# Fitting a nanobody to a BlaI family repressor

The nanobody in this study covered a mixed surface of helix, strand and loop on a BlaI family transcriptional regulator, a penicillinase repressor from Desulfitobacterium. That surface offers aromatic rings and aliphatic side chains, interspersed with acidic groups and lysines. All structures and binding effects described here were computed, and none was measured.

Target sequence: MANKKVGLSDSEWKILKVLWEHYPLSCRQIENQLKEDTGWTRHDIFSFLKRMEVKGAVHRKEASPHHLYYPILDYQEAVADETRSFLKKLWDGNLGLMVSSMVREEKLGEKEIDELMKSLQEAKKGLGGELK

Starting nanobody: QVQLQESGGGLVQAGGSLRLSCVASGRISDDDLHVWFRQAPGKERKFVAAIHYDDTVYAESVKGRFTISRDNAKNTVHLQMNSLKPEDTAVYYCHSLERGSRLGYWGKGTQVTVSS

The two are predicted to dock like this:
């Protein structure tokens, strides 16, 4: 499967999160979902959606009385891309360095470290069956 | 863990038709968003068509020529492609977005080649 790199702004992330949960939605419906949190106008939402269409993150279905929007960018793919960009930008792709830093900054305690190790051990057992 | 497998691709002359199928290893639902994408050599993957319940959407370049449908009993999504053009040449991918969990599943793709 070909990797597609999509850079999403914070605004675009907020809209896509709403769409992943509530698709399909009109621009007004998206505005209503985000009004209290953001204060964005319908015009703002429309501008964000146009950019997201260009990026391939959403698709607009022409409809009456209002166009409807579907989330096209996959959630897991978007999260993976964001995580990869974050690691590359701040940690040169080195996950071990990030975790070590979090331990030094007391962001991870012994309990969290044990849970992480357990999760990694479970994930390692699945590597031979990655295609499952 | 749901797996998707596309079939029905091949070589066809311009003006011809093909019917793609995407079979899921698990049960599919009307509420999931099922999407066909395509990717031509050296190009970005592009949206082709999507279905959610009875609501269908199409990229402008295929509207009127392609039809997406779903057969829940067979865990299959179809893409009927009529009036094929050389620019439709691409690997076609099936994708399903499961509502609620936000889990997305991808097929491995099937090649469609349209000769002039």
């Amino acid at each position: 499967m070909a990797n597609k790199k999509v850079g999403l702004s914070d605004s675009e992330w907020k809209i896509l999160k709403v769409l992943w949960e509530h698709y399909p939605l009109s621009c007004r419906q998206i505005e209503n979902q985000l009004k209290e949190d953001t204060g964005w106008t319908r015009h703002d939402i429309f501008s964000f959606l146009k950019r997201m269409e260009v990026k391939g993150a959403v698709h607009r279905k022409e409809a009456s009385p209002h166009h409807l929007y579907y989330p096209i960018l996959d959630y897991q793919e978007a999260v993976a891309d964001e995580t990869r960009s974050f690691l590359k930008k701040l940690w040169d792709g080195n996950l071990g360095l990030m975790v070590s830093s979090m331990v030094r900054e007391e962001k991870l305690g012994e309990k969290e470290i044990d849970e992480l190790m357990k999760s990694l051990q479970e994930a390692k057992k699945g590597l031979g069956g990655e295609l499952k | 863990q749901v797996q998707l497998q596309e079939s029905g691709g091949g070589l066809v002359q311009a003006g011809g038709s093909l019917r793609l199928s995407c079979v899921a290893s698990g049960r599919i639902s009307d509420d999931d968003l099922h999407v066909w994408f395509r990717q031509a050599p050296g190009k970005e993957r592009k949206f082709v068509a999507a279905i959610h319940y009875d609501d269908t959407v199409y990229a402008e370049s295929v509207k009127g020529r392609f039809t997406i449908s779903r057969d829940n009993a067979k865990n299959t999504v179809h893409l009927q492609m009529n009036s094929l053009k050389p620019e439709d040449t691409a690997v076609y991918y099936c994708h399903s977005l499961e509502r609620g969990s936000r889990l997305g599943y991808w097929g491995k793709g099937t090649q469609v080649t349209v000769s002039s």

Numbering is sequential along each chain and follows no antibody scheme. In the starting model, the binder's CDR1 and CDR3 loops converged on target Tyr23, while CDR2 lay against the strands carrying target His59, Lys61 and Tyr70. The framework contributed too: binder Phe37 and Phe47 covered target Ile72, and binder Arg45 formed a salt bridge with target Glu77. Each candidate was made from the best design so far, the incumbent, and compared with it.

## 1. p.Leu33Asp

Binder Leu33, in CDR1, nestled against target Tyr23, Tyr70 and Pro71, with a backbone hydrogen bond to Tyr23. Replacing it with aspartate was predicted to be strongly deleterious. The candidate could not be placed reliably on the target. The likely cost was burying a carboxylate among rings that offer no compensating charge.

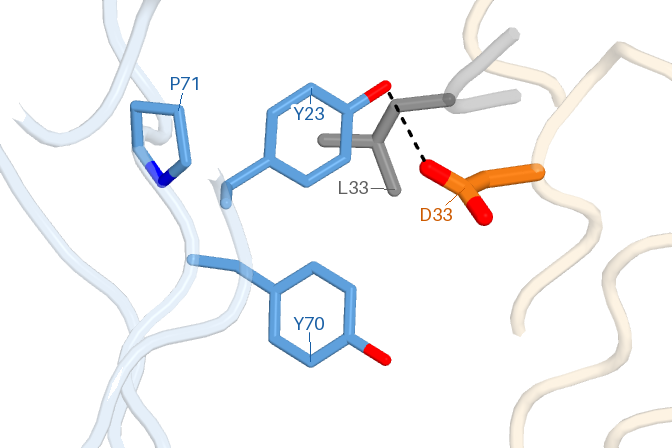
Binder p.Leu33Asp with target Tyr23, Tyr70 and Pro71, showing the old side chain in gray, the new one in orange and target residues in blue. Throughout, dashed lines are the polar contacts of just the one model drawn; a bond that most other predictions lack is treated as absent in the text.

## 2. p.Leu33Phe

The same leucine, seated against the target's tyrosines and proline, was next changed to phenylalanine. This candidate ranked far lower than the incumbent, and its binding geometry was uncertain. Hydrophobicity alone was apparently insufficient: the site may suit a compact, branched side chain better than a large, rigid ring.

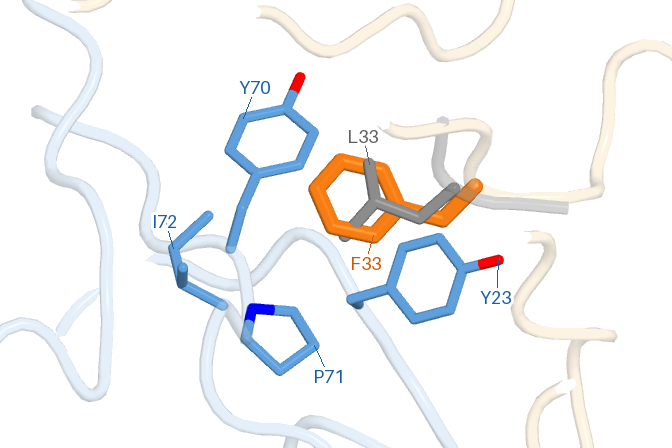
Binder p.Leu33Phe with target Tyr23, Tyr70, Pro71 and Ile72.

## 3. p.Ser101Thr

Binder Ser101, in CDR3, had no persistent contact with the target. Its mutation to threonine was predicted to be beneficial, and the candidate became the incumbent. Thr101 made no lasting contact either, so the contacts do not explain the gain. A beta-branched residue might restrict the loop usefully, but that is conjecture.

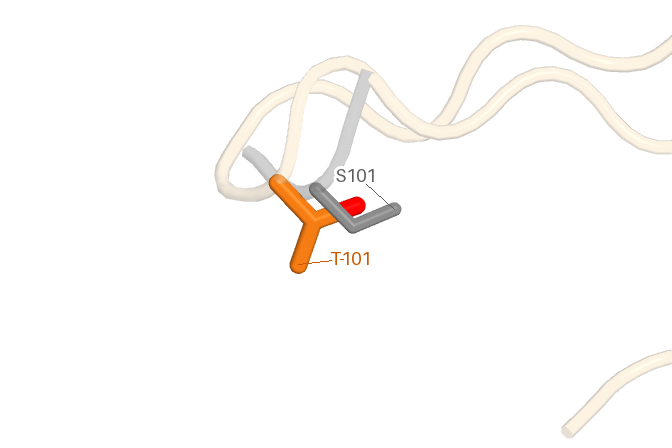
Binder p.Ser101Thr, with no target residue near enough to draw.

## 4. p.His95Phe

At the base of CDR3, binder His95 hydrogen-bonded to target Asp74. With phenylalanine there, the modelled interaction got much weaker, and no dependable arrangement of the complex emerged. Phenylalanine keeps a flat ring but lacks histidine's nitrogens, so it probably left the target carboxylate facing a surface with no hydrogen-bond donor.

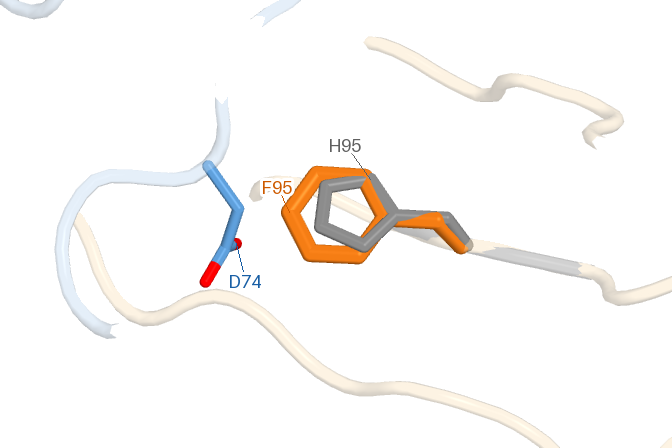
Binder p.His95Phe, superimposed on the earlier design's pose, with target Asp74.

## 5. p.Tyr58Gln

This mutation put glutamine in place of binder Tyr58, a CDR2 residue whose backbone hydrogen-bonded to target His59. It was predicted to be neutral and was not kept. Gln58 only grazed His59, which suggests that neither the ring nor the earlier bond contributed much.

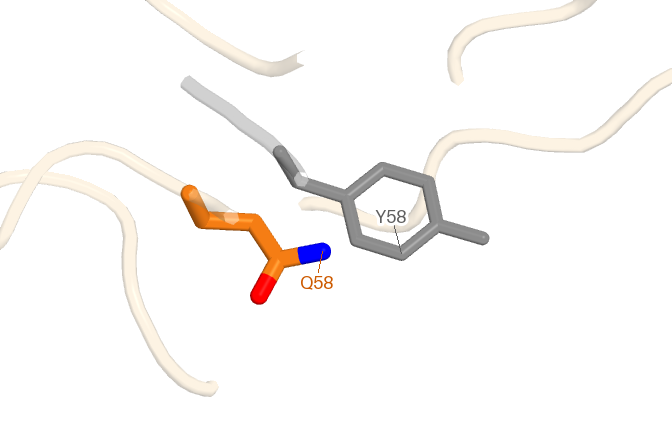
Binder p.Tyr58Gln, with no target residue within drawing range.

## 6. p.Tyr58Asn

Binder Tyr58, with its main-chain link to target His59, was then exchanged for asparagine. The ranking hardly moved, and the incumbent stayed. Asn58 made only marginal contact with His59, while binder Trp106 in the framework came to rest against target Glu77. Taken together, the two amides point to a tolerant position.

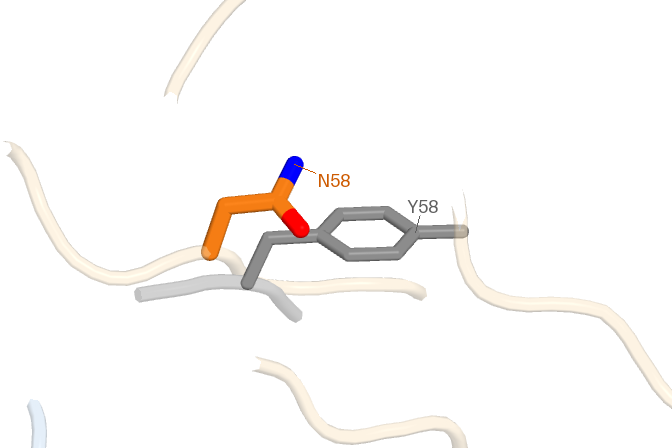
Binder p.Tyr58Asn, with no target residue close enough to show.

## 7. p.Val57His

Binder Val57, in CDR2, sat against target His59, Lys61 and Tyr70. Histidine here left the modelled interaction essentially unchanged and was not carried forward. His57 touched the same residues, and binder Trp106 again met target Glu77. There was evidently room for a larger side chain, though the cost of desolvating a polar ring may have offset any better packing.

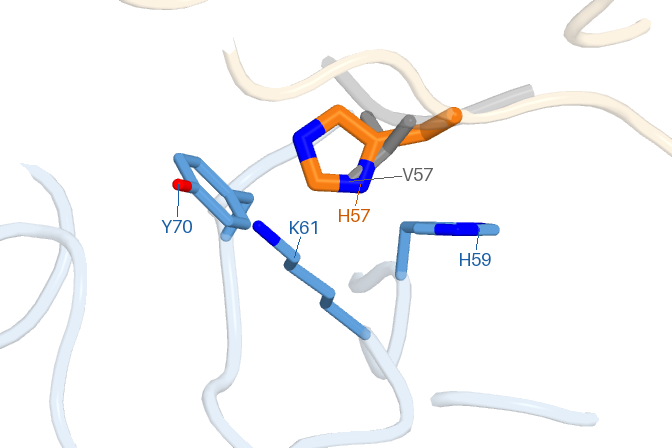
Binder p.Val57His with target His59, Lys61 and Tyr70.

## 8. p.Leu97Pro

In CDR3, binder Leu97 leaned on target Tyr23 and hydrogen-bonded to it through the backbone. The proline candidate ranked far lower, with no trustworthy placement on the target. Proline has no amide hydrogen and constrains the main chain, so it could have disturbed the hydrogen bond, the packing and the loop's shape at once.

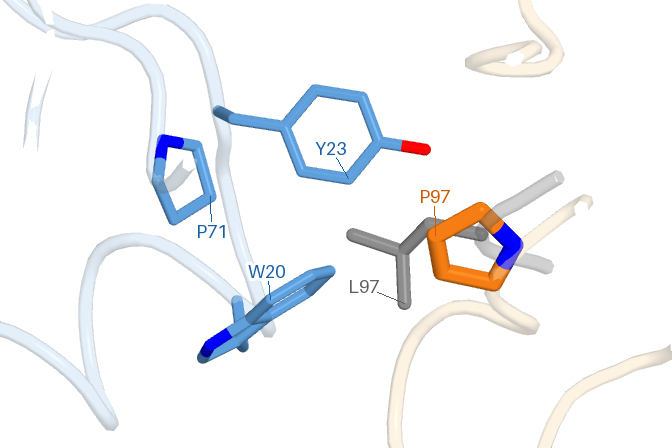
Binder p.Leu97Pro with target Trp20, Tyr23 and Pro71.

## 9. p.Val57Leu

Binder Val57, still in contact with target His59, Lys61 and Tyr70, was lengthened to leucine. The modelled interaction got stronger, and this candidate, which also carried Thr101, became the incumbent.

Leu57 kept the same neighbours, while binder His52 and Asp55 each gained a hydrogen bond to target Tyr70, the latter restoring one seen in the starting model. Leucine plausibly filled the space between the target's rings and the lysine's aliphatic stem better than valine, without histidine's polarity, and so helped to seat CDR2.

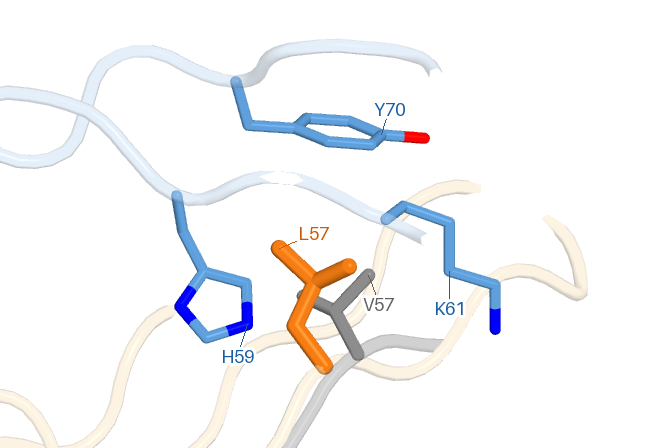
Binder p.Val57Leu with target His59, Lys61 and Tyr70.

## 10. p.Arg99Val

Binder Arg99, in CDR3, lay along target Tyr23 and hydrogen-bonded to the target backbone at Glu21 and Tyr23. Shortening it to valine was predicted to be neutral, so arginine remained. Val99 had only a bond from its own backbone to Tyr23, but binder Arg102 picked up contacts with target Lys17 and Glu21. That adjustment may have compensated for what was lost.

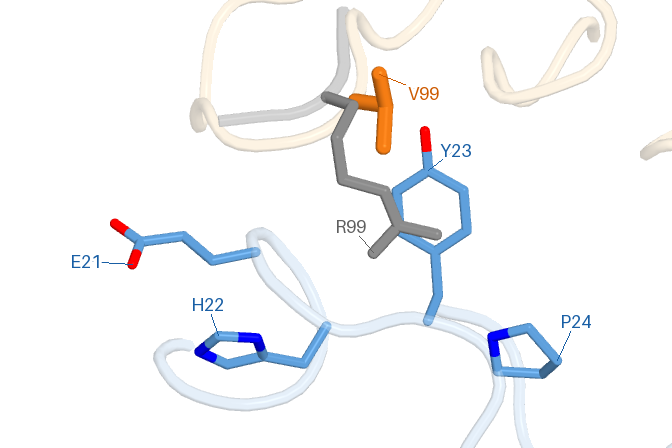
Binder p.Arg99Val with target Glu21, His22, Tyr23 and Pro24.

## 11. p.Asp54Thr, p.Arg99Tyr and p.Arg102Gly

Three binder mutations came together here. Asp54 in CDR2, which had no regular target partner, became threonine. Arg99, lying on target Tyr23 and bonded to the backbone of Glu21 and Tyr23, became tyrosine. Arg102 in CDR3, which in the incumbent rested against target Trp20 and Tyr75, became glycine. The combination ranked higher, and all three passed into the new incumbent.

Thr54 still had no consistent contact. Tyr99 lay against target His22 and Tyr23, and main-chain hydrogen bonds now joined binder Gly102 to target Tyr75 and binder Gly100 to target Trp20. Binder Leu97 shifted its packing from target Tyr23 to Pro71 and Asp74, while binder Leu33 lost touch with Pro71. CDR3 seems to have reseated itself, perhaps because glycine let the backbone approach while tyrosine supplied a broad face. No single mutation can be given the credit.

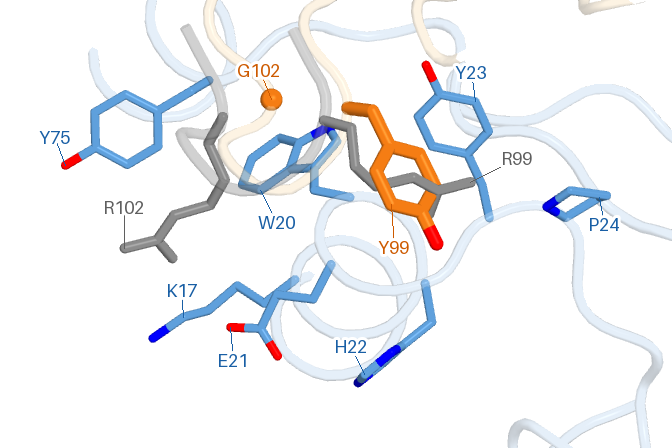
Binder p.Arg99Tyr and p.Arg102Gly with target residues including Trp20, His22, Tyr23 and Tyr75.

## 12. p.Thr56Arg

The backbone of binder Thr56, in CDR2, hydrogen-bonded to target Lys61. An arginine here ranked about level with the incumbent and was not adopted. Arg56 found no stable partner, but neighbouring Asp55 gained a salt bridge to target Lys61 and contact with target Tyr70. The losses and gains presumably balanced.

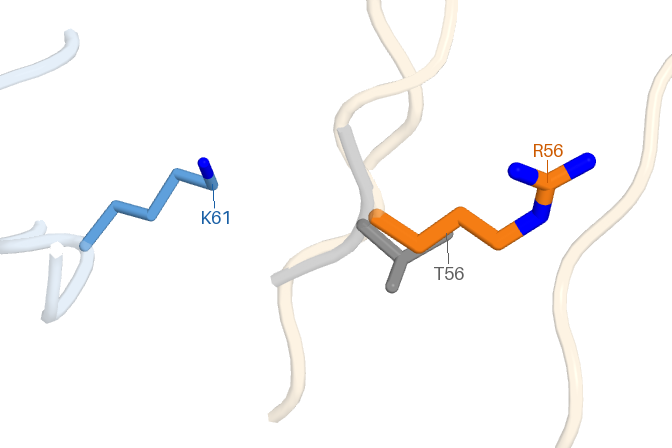
Binder p.Thr56Arg with target Lys61.

## 13. p.Gly104Tyr

Binder Gly104, late in CDR3, made a backbone hydrogen bond to target Gln76. Introducing tyrosine was predicted to be severely deleterious. The new ring lay against target Asp74 and Gln76, but the hydrogen bond was gone. Binder His95 and Leu97 also lost their packing against Asp74, and Leu97 parted from target Pro71. The bulky side chain appears to have made its own contacts by displacing more valuable ones.

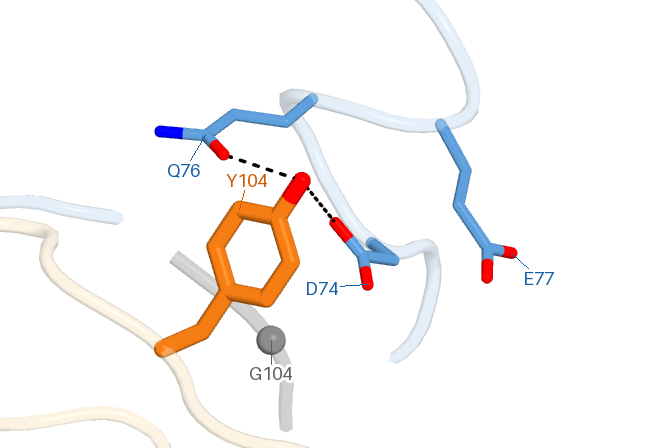
Binder p.Gly104Tyr with target Asp74, Gln76 and Glu77.

## 14. p.Tyr99Leu

Binder Tyr99, lying against target His22 and Tyr23, was changed to leucine. The modelled interaction became far weaker, and the complex was too uncertain for its contacts to be read. Valine had been tolerated here before the triple mutation, so aliphatic residues were not excluded in every setting. More likely, the reseated loop had come to depend on a flat ring at this position.

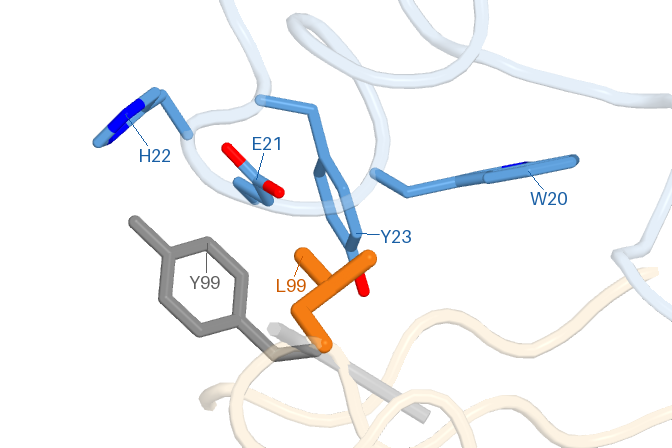
Binder p.Tyr99Leu, superimposed on the earlier design's pose, with target Trp20, Glu21, His22 and Tyr23.

## 15. p.Tyr99Trp

Tryptophan then took the place of binder Tyr99 beside target His22 and Tyr23. The predicted effect was neutral, and tyrosine was retained. Trp99 preserved those contacts, reached target Glu21 and hydrogen-bonded to the backbone of Tyr23. This fits the idea that the loop needed an aromatic face, with little to gain from enlarging it.

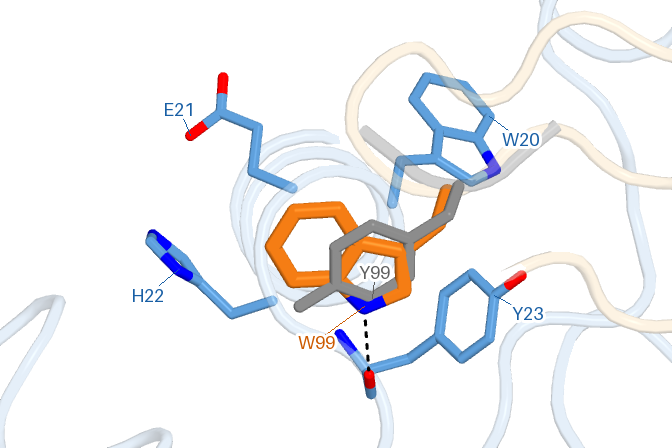
Binder p.Tyr99Trp with target Trp20, Glu21, His22 and Tyr23.

## 16. p.Glu98Arg

Binder Glu98, in CDR3, only brushed target Tyr23. Reversing its charge with arginine made no appreciable difference to the ranking, and the incumbent stood. Arg98 was just as peripheral, which probably explains why the sign of the charge mattered so little.

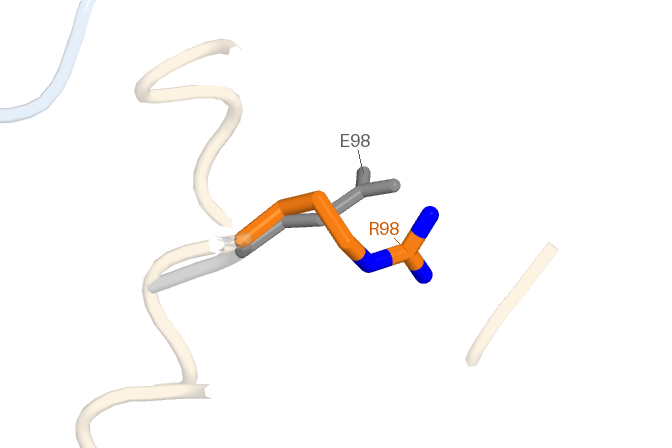
Binder p.Glu98Arg, with no target residue near enough to appear.

## The resulting design

The best design overall was candidate 11, which ranked far higher than the starting nanobody and had a confidently predicted interface. It carried p.Asp54Thr, p.Val57Leu, p.Arg99Tyr, p.Ser101Thr and p.Arg102Gly.

Final nanobody: QVQLQESGGGLVQAGGSLRLSCVASGRISDDDLHVWFRQAPGKERKFVAAIHYTDTLYAESVKGRFTISRDNAKNTVHLQMNSLKPEDTAVYYCHSLEYGTGLGYWGKGTQVTVSS

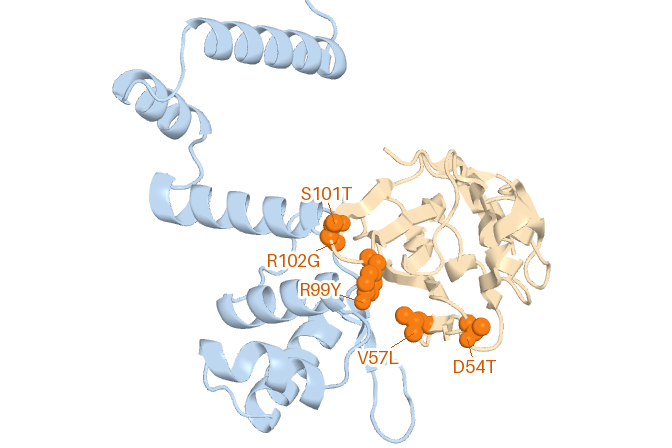
The whole final complex, with the target in pale blue, the binder in pale orange and side chains that differ from the start as orange spheres.

## What this target wants from a binder

The predictions favored well-fitted nonpolar side chains against the target's rings. That meant leucine at binder position 33 against target Tyr23 and Tyr70, leucine at 57 against His59, Lys61 and Tyr70, and leucine at 97 against Trp20, Pro71 and Asp74. In the final CDR3, they favored tyrosine or tryptophan at 99, facing target His22 and Tyr23. The framework contacts of binder Phe37, Arg45 and Phe47 persisted but were never tested.

On the polar side, the models favored histidine at binder position 95 to hydrogen-bond with target Asp74. The best design also brought the CDR3 backbone up to target Trp20, Tyr75 and Gln76 through glycines at 100, 102 and 104, although only the last was tested alone. Threonine was preferred to serine at 101 for no visible reason, while positions 56, 58 and 98 accepted the substitutions tried without benefit.

The changes to avoid, on these predictions, were aspartate or phenylalanine at binder position 33, a nonpolar ring at 95, proline at 97, leucine at 99 in the reseated loop, and a bulky side chain at 104.